# An antibody Fv against an acidic surface of an Actinomycetota toxin

The starting design was an antibody Fv modelled against the strands and loops of a toxin from Actinomycetota. The target sequence may represent one domain of that protein.

Target: MEIRSSARKHGVSDADMRHAVEYAVHEGEIDDDAPWRVLYLGPDTAGNLLEVITVEDDDGDEVVIHAMKMRPKYFPLLARGR

Starting design: VH: QVQLQESGPGLVKPSETLSLTCTVSGFIATSHRLHWVRQAPGKGLEWLGVITNSEDTYYNTPFTSRLTISVDTSKNQFSLKLSSVTAADTAVYYCARNKLRTIFHWGQGTLVTVSS VL: EIVLTQSPDFQSVTPKEKVTITCRASQSVSNKLHWYQQKPDQSPKLLIKHISKSLSGIPSRFSGSGSGTDFTLTINSLEAEDAATYYCQQNDETPYTFGQGTKLEIK

The two are predicted to dock like this:
């Protein structure tokens, strides 16, 4: 999984991004087609919830393009059936 | 942990409606593209259709008049209904989910036999 | 609709040999060509996506190549556990389609 420079602008470490994706409690597509973004909501290595967004590049690699502390607007996605 | 599990009757009479449910866990059913794929005994894989994260549906051409794919958010399930079945609809039916742009997670499959 | 035609339909092969399976599309599918393995009585398993991208945990003996309409799956040194049916699949446009399959058996 590659990490784009834009994903680092909120100070989340690469290790914390990878942890949040690996142990995500929510994973969901944002778009119906291109750019085909995926949202992960998951803990960093200290247990704090992050929002992480990825895309698939032309080679089929998942690339992190955004990461920051999870915003309250995503709380509904942590509930079952939302 | 992403899991998909097909359920439904294993025997359906000709001319009736085949109805299957896929129960999903580890994700919310409306968060991903969800597919139905079938395989007649001894034959290849046949894509039936998909329901998107916006609940739009796309069906394989031979099935457009007989197939309905839907999602039930409250039960975290999605379903297949295939009307007017014949012996040609006897197959193992798989539900499946994308990982990124490709189908990656599969149920174990359920055999449906169309016979009197 | 895009038709995918695999060759051969069936091949009996000796362990350690190189195996090639071809997939031809009736029109360009860009890089949206994927390979699945299905062992007897199991669900399909994604091996390679986007022509040549191997998934995590897939043995390095599996590789994919090609472009546009002509694609190849290669098993560079066949193992007994590779006896399975192999499918190419395109998702460039709906309806998505699979090739008819190539069954490999061990001699």
């Amino acid at each position: 999984m590659e990490i784009r420079s834009s994903a680092r602008k909120h100070g989340v470490s690469d290790a914390d991004m990878r942890h949040a994706v690996e142990y995500a409690v929510h994973e969901g597509e944002i778009d119906d087609d291109a750019p085909w973004r995926v949202l992960y909501l998951g803990p960093d290595t200290a247990g704090n919830l992050l929002e992480v967004i990825t895309v698939e590049d032309d080679d089929g690699d998942e690339v992190v393009i955004h990461a920051m502390k999870m915003r309250p607007k995503y709380f509904p996605l942590l509930a079952r059936g939302r | 942990q992403v899991q998909l599990q097909e359920s439904g009757p294993g025997l359906v009479k000709p001319s009736e409606t085949l109805s299957l449910t896929c129960t999903v866990s580890g994700f919310i059913a409306t968060s991903h593209r969800l597919h139905w794929v079938r395989q007649a005994p001894g034959k290849g894989l046949e894509w039936l259709g998909v329901i998107t994260n916006s609940e739009d549906t796309y069906y394989n051409t031979p099935f457009t008049s007989r197939l309905t794919i839907s999602v039930d958010t409250s039960k975290n399930q999605f379903s297949l209904k295939l009307s007017s079945v014949t012996a040609a609809d006897t197959a193992v039916y798989y539900c499946a989910r994308n990982k990124l742009r490709t189908i990656f997670h599969w149920g174990q499959g359920t055999l449906v036999t169309v016979s009197s | 609709e895009i038709v995918l035609t695999q060759s051969p339909d069936f091949q009996s092969v000796t362990p350690k040999e190189k195996v090639t399976i071809t997939c031809r599309a009736s029109q360009s599918v860009s890089n949206k060509l994927h390979w699945y393995q299905q062992k007897p009585d199991q669900s399909p398993k994604l091996l390679i996506k986007h022509i040549s991208k191997s998934l995590s945990g897939i043995p390095s003996r599996f590789s994919g190549s090609g472009s546009g309409t002509d694609f190849t799956l290669t098993i560079n040194s066949l193992e007994a556990e590779d006896a399975a049916t192999y499918y190419c699949q395109q998702n460039d446009e709906t309806p998505y389609t699979f090739g008819q399959g190539t069954k490999l058996e061990i001699k």

No binding was measured, and all structures and effects described here came from computational prediction. Residues are numbered sequentially along each chain, and those of the antibody are marked heavy or light.

The heavy chain's CDR-H1 and CDR-H2 loops lay along the target from Glu27 to Asp32, while CDR-H3 reached target Glu27, Trp36, Val38, Glu56 and Glu62. The light chain met the turn from target Glu56 to Asp61. Each design was made from, and compared with, the best so far, called the current lead. At first this was the starting design.

## 1. Heavy Ile28Thr and Arg97Asn

Together, heavy Ile28Thr and Arg97Asn were predicted to diminish binding. The CDR-H1 isoleucine had only grazed target His26, Leu77 and Gly81, whereas the CDR-H3 arginine had formed a salt bridge with target Glu27. The variant could not be placed reliably. Loss of the charge was a plausible cause, though the swaps were not separated.

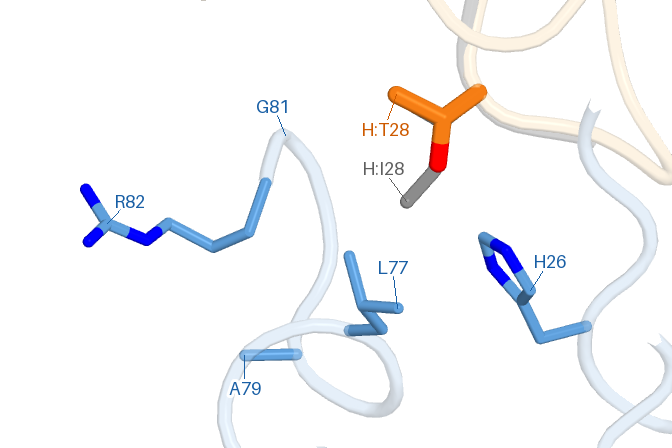
Heavy Ile28Thr overlaid on the earlier pose, with the old side chain gray, the new one orange, and target residues including His26, Leu77 and Gly81 blue. These views use one predicted model apiece and draw its polar contacts as dashes; the discussion ignores those that don't recur across predictions.

## 2. Heavy His32Ser and light Lys49Thr

Predicted binding diminished with heavy His32Ser and light Lys49Thr. The CDR-H1 histidine had rested against target Glu27 and hydrogen-bonded to its backbone. The framework lysine had paired with target Glu56 and bonded to the backbone of target Gly60. Short, neutral replacements probably could not span those gaps, but no dependable pose emerged.

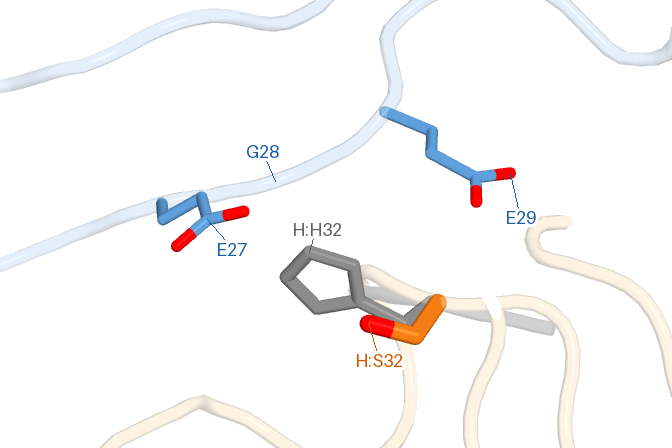
Heavy His32Ser overlaid on the earlier pose, beside target Glu27, Gly28 and Glu29.

## 3. Heavy Ser31Lys and Ser54Arg

The design carrying heavy Ser31Lys and Ser54Arg was predicted to diminish binding. Heavy Ser31 had shared a backbone hydrogen bond with target Glu29, and heavy Ser54 had bonded to target Asp32. The new arrangement was uncertain, suggesting that extra positive charge need not suit an acidic surface when it brings extra bulk.

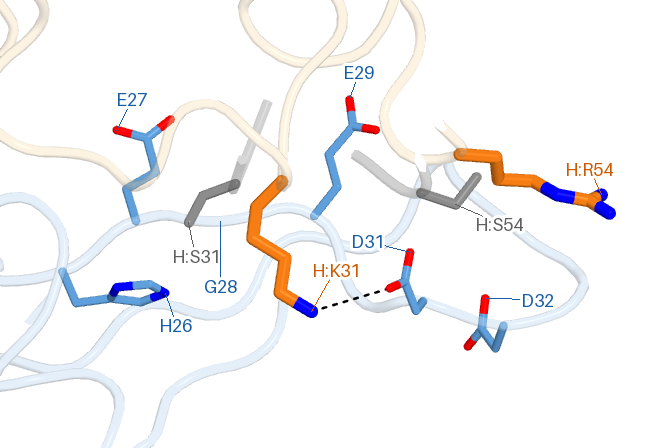
Heavy Ser31Lys and Ser54Arg with target residues including Glu27, Glu29 and Asp32.

## 4. Heavy Ser31Asn and light Asn31Asp

Combining heavy Ser31Asn with light Asn31Asp diminished computed binding. The serine had bonded to the backbone of target Glu29, and the CDR-L1 asparagine to that of target Asp58. An aspartate side chain normally donates no hydrogen bond and might have been repelled by the acidic loop, although no trustworthy pose showed which swap mattered.

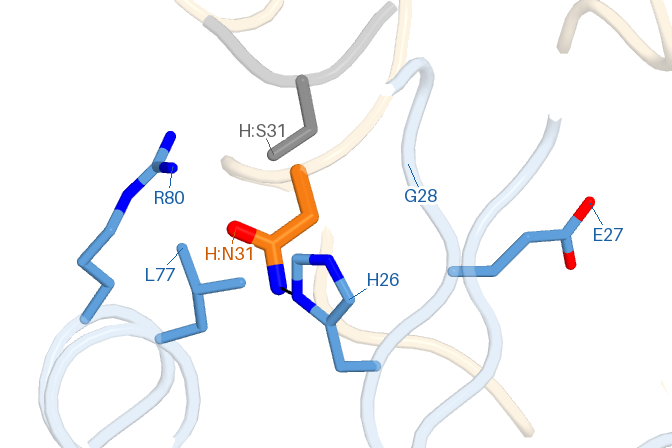
Heavy Ser31Asn among target His26, Glu27, Gly28, Leu77 and Arg80.

## 5. Light Lys53Arg

Light Lys53Arg, in CDR-L2, was predicted to diminish binding. The lysine had made a salt bridge with target Asp61. Arginine kept the charge, yet the complex lost its well-defined placement. The contacts did not explain this, though the broader guanidinium group may have fitted less well.

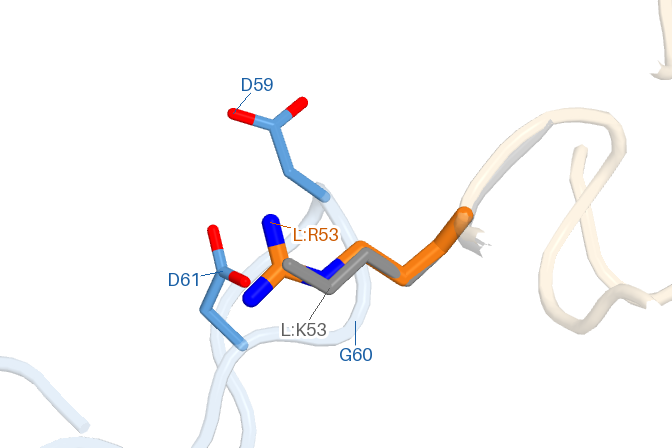
Light Lys53Arg set onto the earlier pose, near target Asp59, Gly60 and Asp61.

## 6. Heavy Arg97Gly

On its own, heavy Arg97Gly diminished predicted binding. Glycine removed the side chain that had paired with target Glu27, and the model found no convincing orientation. This isolated the arginine's importance, which could have reflected its salt bridge, its support of CDR-H3, or both.

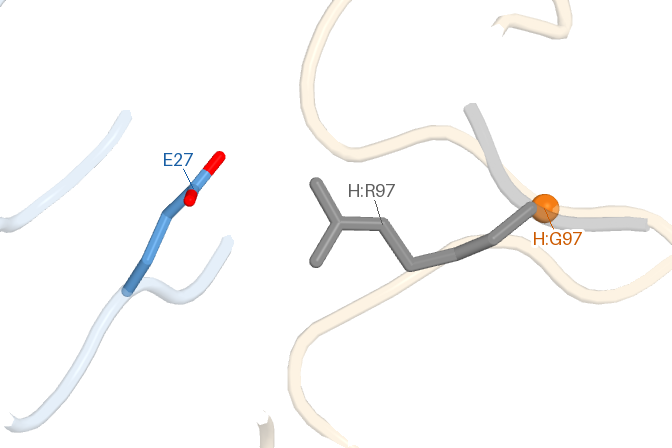
Heavy Arg97Gly and target Glu27, shown on the earlier pose.

## 7. Heavy Thr52Val and Arg97Leu

Heavy Thr52Val with Arg97Leu was expected to diminish binding. The CDR-H2 threonine had only brushed target Asp32, while leucine could not replace the arginine's charge opposite target Glu27. The new contacts were unresolved, but the result agreed with the other replacements of heavy Arg97.

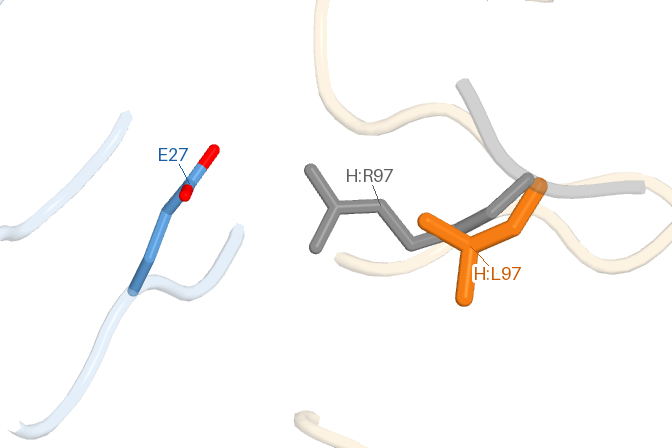
Heavy Arg97Leu superimposed on the earlier pose beside target Glu27.

## 8. Heavy Leu100Tyr

Modelled binding diminished after the CDR-H3 swap heavy Leu100Tyr. Leucine had nestled against target Val38, Glu56 and Glu62, all on strands. A larger, rigid ring may have been hard to accommodate there, although the variant's pose was too uncertain to show a clash.

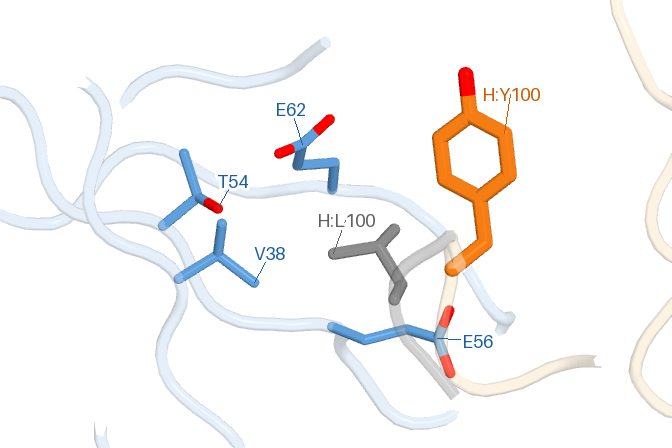
Heavy Leu100Tyr on the earlier pose, with target Val38, Thr54, Glu56 and Glu62.

## 9. Heavy His32Pro and Ser54Leu

The pair heavy His32Pro and Ser54Leu was predicted to diminish binding. Neither new side chain could reproduce the old hydrogen bonds, from histidine to the target Glu27 backbone and from serine to target Asp32. Proline might also have distorted CDR-H1. Without a reliable structure, the cause remained open.

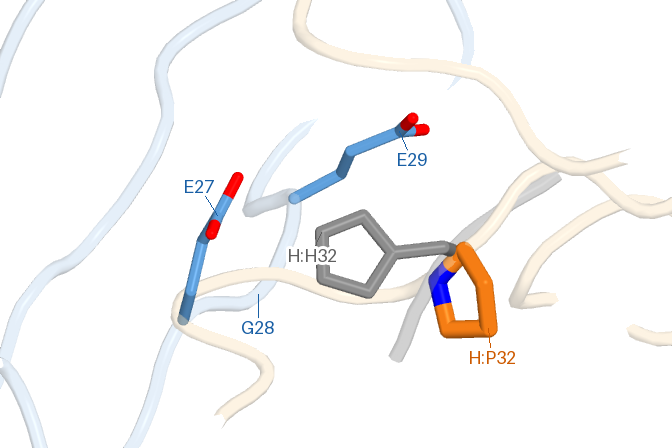
Heavy His32Pro placed on the earlier pose, alongside target Glu27, Gly28 and Glu29.

## 10. Heavy Arg33Glu and Asn53Leu

With heavy Arg33Glu and Asn53Leu, binding was predicted to diminish. The arginine had paired with target Glu29, bonded to the target Asp32 backbone and leaned on target Trp36. The asparagine had bonded to the target Glu29 backbone. No clear pose resulted, and charge reversal amid these carboxylates was a likely contributor.

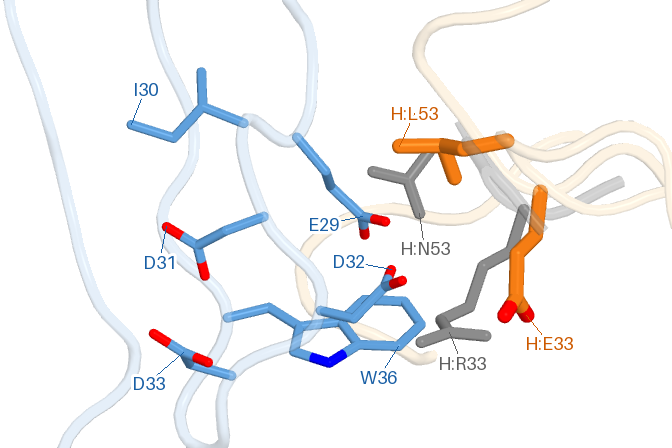
Heavy Arg33Glu and Asn53Leu with target Glu29 through Asp33 and Trp36.

## 11. Light Lys53Tyr

The single swap light Lys53Tyr diminished computed binding. Tyrosine offered a hydroxyl group but no positive charge for target Asp61, and the Fv's position became doubtful. An aromatic ring appeared to be a poor substitute for lysine's flexible, charged arm.

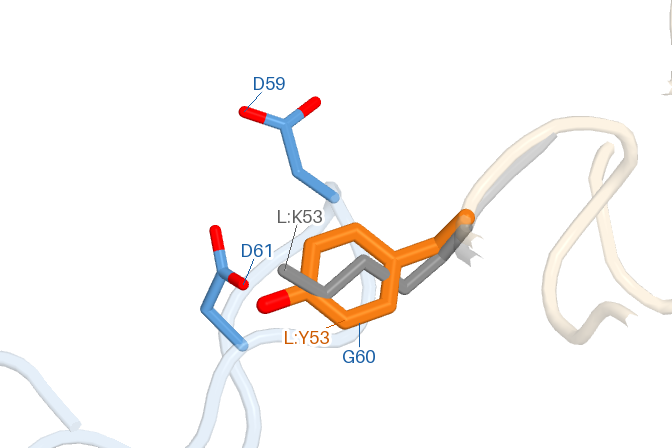
Light Lys53Tyr overlaid on the earlier pose by target Asp59, Gly60 and Asp61.

## 12. Light Lys53Gly

Light Lys53Gly was likewise predicted to diminish binding. It removed the partner of target Asp61 and left the placement unsettled. Since arginine, tyrosine and glycine all fell short, the site seemed to favor lysine's particular combination of charge and shape.

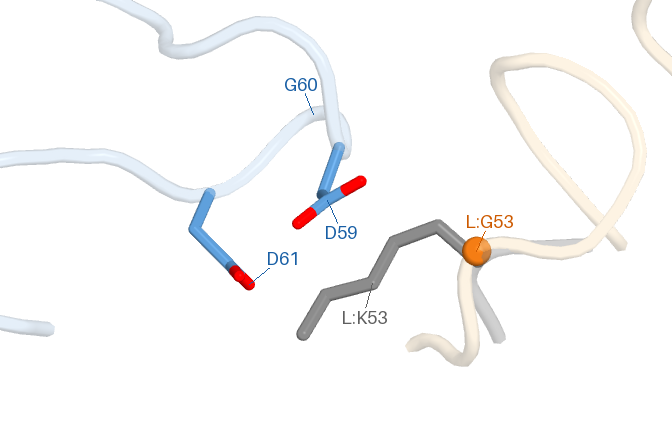
Light Lys53Gly with target Asp59, Gly60 and Asp61, using the earlier pose.

## 13. Heavy Arg33Trp and light Lys49Tyr

Heavy Arg33Trp and light Lys49Tyr jointly diminished predicted binding, so the starting design remained the current lead. The original residues had formed salt bridges with target Glu29 and Glu56, respectively. Aromatic bulk apparently could not compensate for the lost charges, and no secure pose was found.

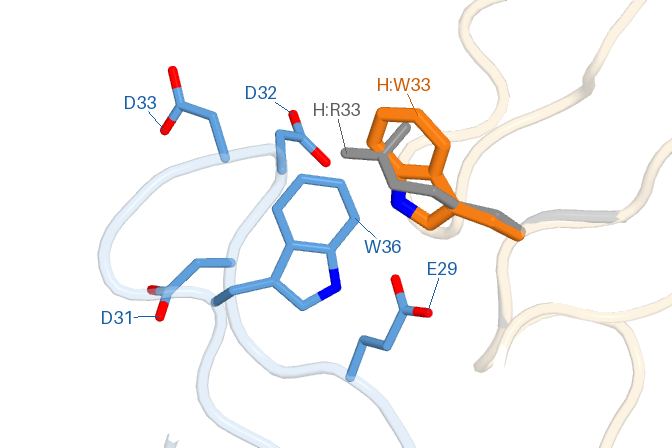
Heavy Arg33Trp on the earlier pose, near target residues including Glu29, Asp32 and Trp36.

## 14. Heavy Asp56Lys

Heavy Asp56Lys was predicted to boost binding greatly, and this design became the current lead. The CDR-H2 aspartate had sat close to the like charge of target Asp32, whereas lysine formed a salt bridge with neighboring target Asp33. One swap thus appeared both to relieve a repulsion and to add an attraction.

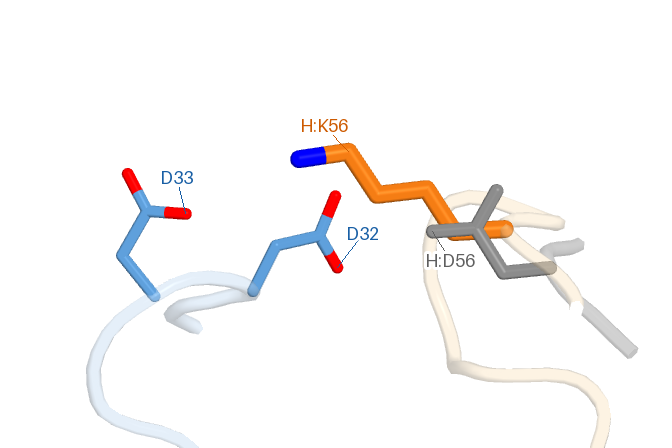
Heavy Asp56Lys beside target Asp32 and Asp33.

## 15. Heavy Ser54Asp

Adding heavy Ser54Asp to the current lead diminished modelled binding, and the swap was dropped. A hydrogen bond to target Asp32 gave way to a close approach of negative charges, probably recreating the kind of repulsion just relieved. Elsewhere, heavy Ile28 lost its packing against target Gly81.

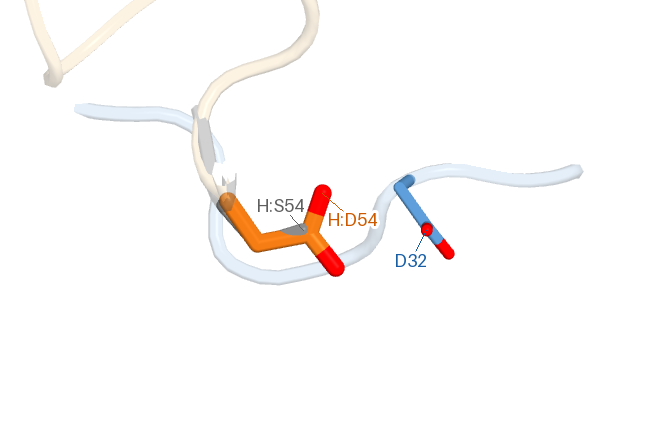
Heavy Ser54Asp next to target Asp32.

## 16. Heavy Ile28Leu and Ser54Met

Heavy Ile28Leu and Ser54Met together boosted predicted binding, and both joined heavy Lys56 in the current lead. The isoleucine had by then lain against target Arg80 and Gly81, while leucine only skimmed target His26 and Leu77. Methionine traded serine's hydrogen bond for packing against target Asp32.

Elsewhere, heavy Arg33 gained contact with target Asp32 and a hydrogen bond to the target Asp31 backbone, and heavy Lys99 formed a salt bridge with target Glu27. The benefit may have come from this wider adjustment, and neither swap could be credited alone.

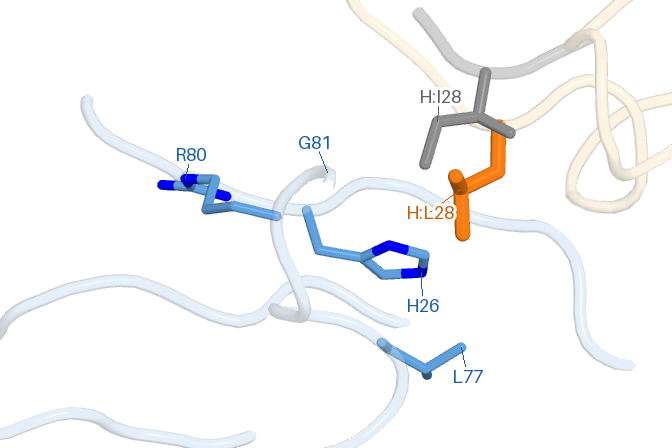
Heavy Ile28Leu with target His26, Leu77, Arg80 and Gly81.

## 17. Heavy Asn53Ile and Tyr58Asp

The CDR-H2 swaps heavy Asn53Ile and Tyr58Asp were predicted to boost binding, and both were carried forward. Asparagine had touched target Glu29 and bonded to its backbone. Isoleucine gave up that bond but spread across target Glu29, Ile30 and Asp31. Heavy position 58 made no consistent target contact before or after.

Heavy Thr52 also gained a hydrogen bond to target Asp32, while heavy His32 lost its packing against target Glu29. Broader coverage of the loop was a plausible explanation, but an indirect effect of heavy Asp58 could not be excluded.

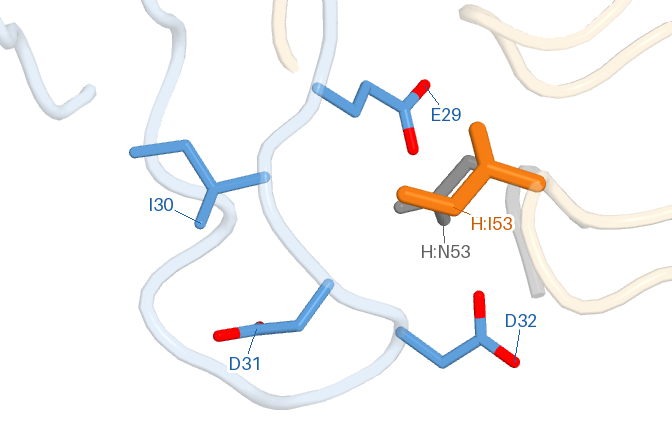
Heavy Asn53Ile alongside target Glu29, Ile30, Asp31 and Asp32.

## 18. Heavy Leu28Ile and Arg33Ser

Heavy Leu28Ile with Arg33Ser diminished computed binding, leaving the current lead unchanged. At heavy position 28, leucine and isoleucine both rested against target Arg80 and Gly81. Serine still hydrogen-bonded to target Glu29, but lacked arginine's salt bridge, its bond to the target Asp32 backbone and its packing against target Glu29, Asp32 and Trp36.

Heavy His32 regained contact with target Glu29 but lost its bond to the target Glu27 backbone. These changes pointed to removal of the arginine as the likelier cause.

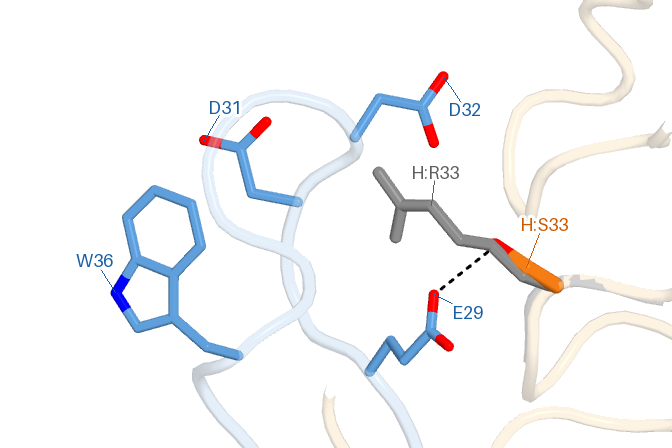
Heavy Arg33Ser with target Glu29, Asp31, Asp32 and Trp36.

## The final design and the target's preferences

Design 17 was the best overall, with predicted binding far above that of the start. It carried heavy Ile28Leu, Asn53Ile, Ser54Met, Asp56Lys and Tyr58Asp, with an unchanged light chain.

Final design: VH: QVQLQESGPGLVKPSETLSLTCTVSGFLATSHRLHWVRQAPGKGLEWLGVITIMEKTDYNTPFTSRLTISVDTSKNQFSLKLSSVTAADTAVYYCARNKLRTIFHWGQGTLVTVSS VL: EIVLTQSPDFQSVTPKEKVTITCRASQSVSNKLHWYQQKPDQSPKLLIKHISKSLSGIPSRFSGSGSGTDFTLTINSLEAEDAATYYCQQNDETPYTFGQGTKLEIK

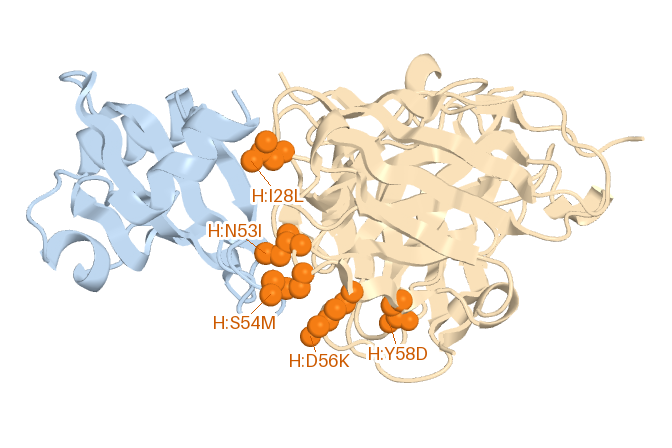
The whole final complex, with the target pale blue, the binder pale orange and side chains that differ from the start as orange spheres.

The predictions favored well-placed positive side chains: heavy Arg33 at target Glu29, heavy Arg97 and Lys99 at target Glu27, light Lys49 at target Glu56, and light Lys53 at target Asp61. Lysine at heavy position 56 gave the largest predicted gain. Its salt bridge was not among the final contacts, so removing the aspartate may have been the more lasting benefit.

Around these charges, the favored design kept hydrogen bonds from heavy Ser31, His32 and Thr52 and light Asn31 and His50, with heavy Leu100 and Arg101 against target Glu56. Nonpolar heavy Ile53 and Met54 covered the target from Glu29 to Asp32, although each arrived with a second swap.

The predictions argued against carboxylates near target Asp32, tyrosine at heavy position 100, and replacement of the established salt-bridging residues, even by arginine at light position 53. They favored positive charge where its reach and shape suited a particular target carboxylate, with close packing alongside.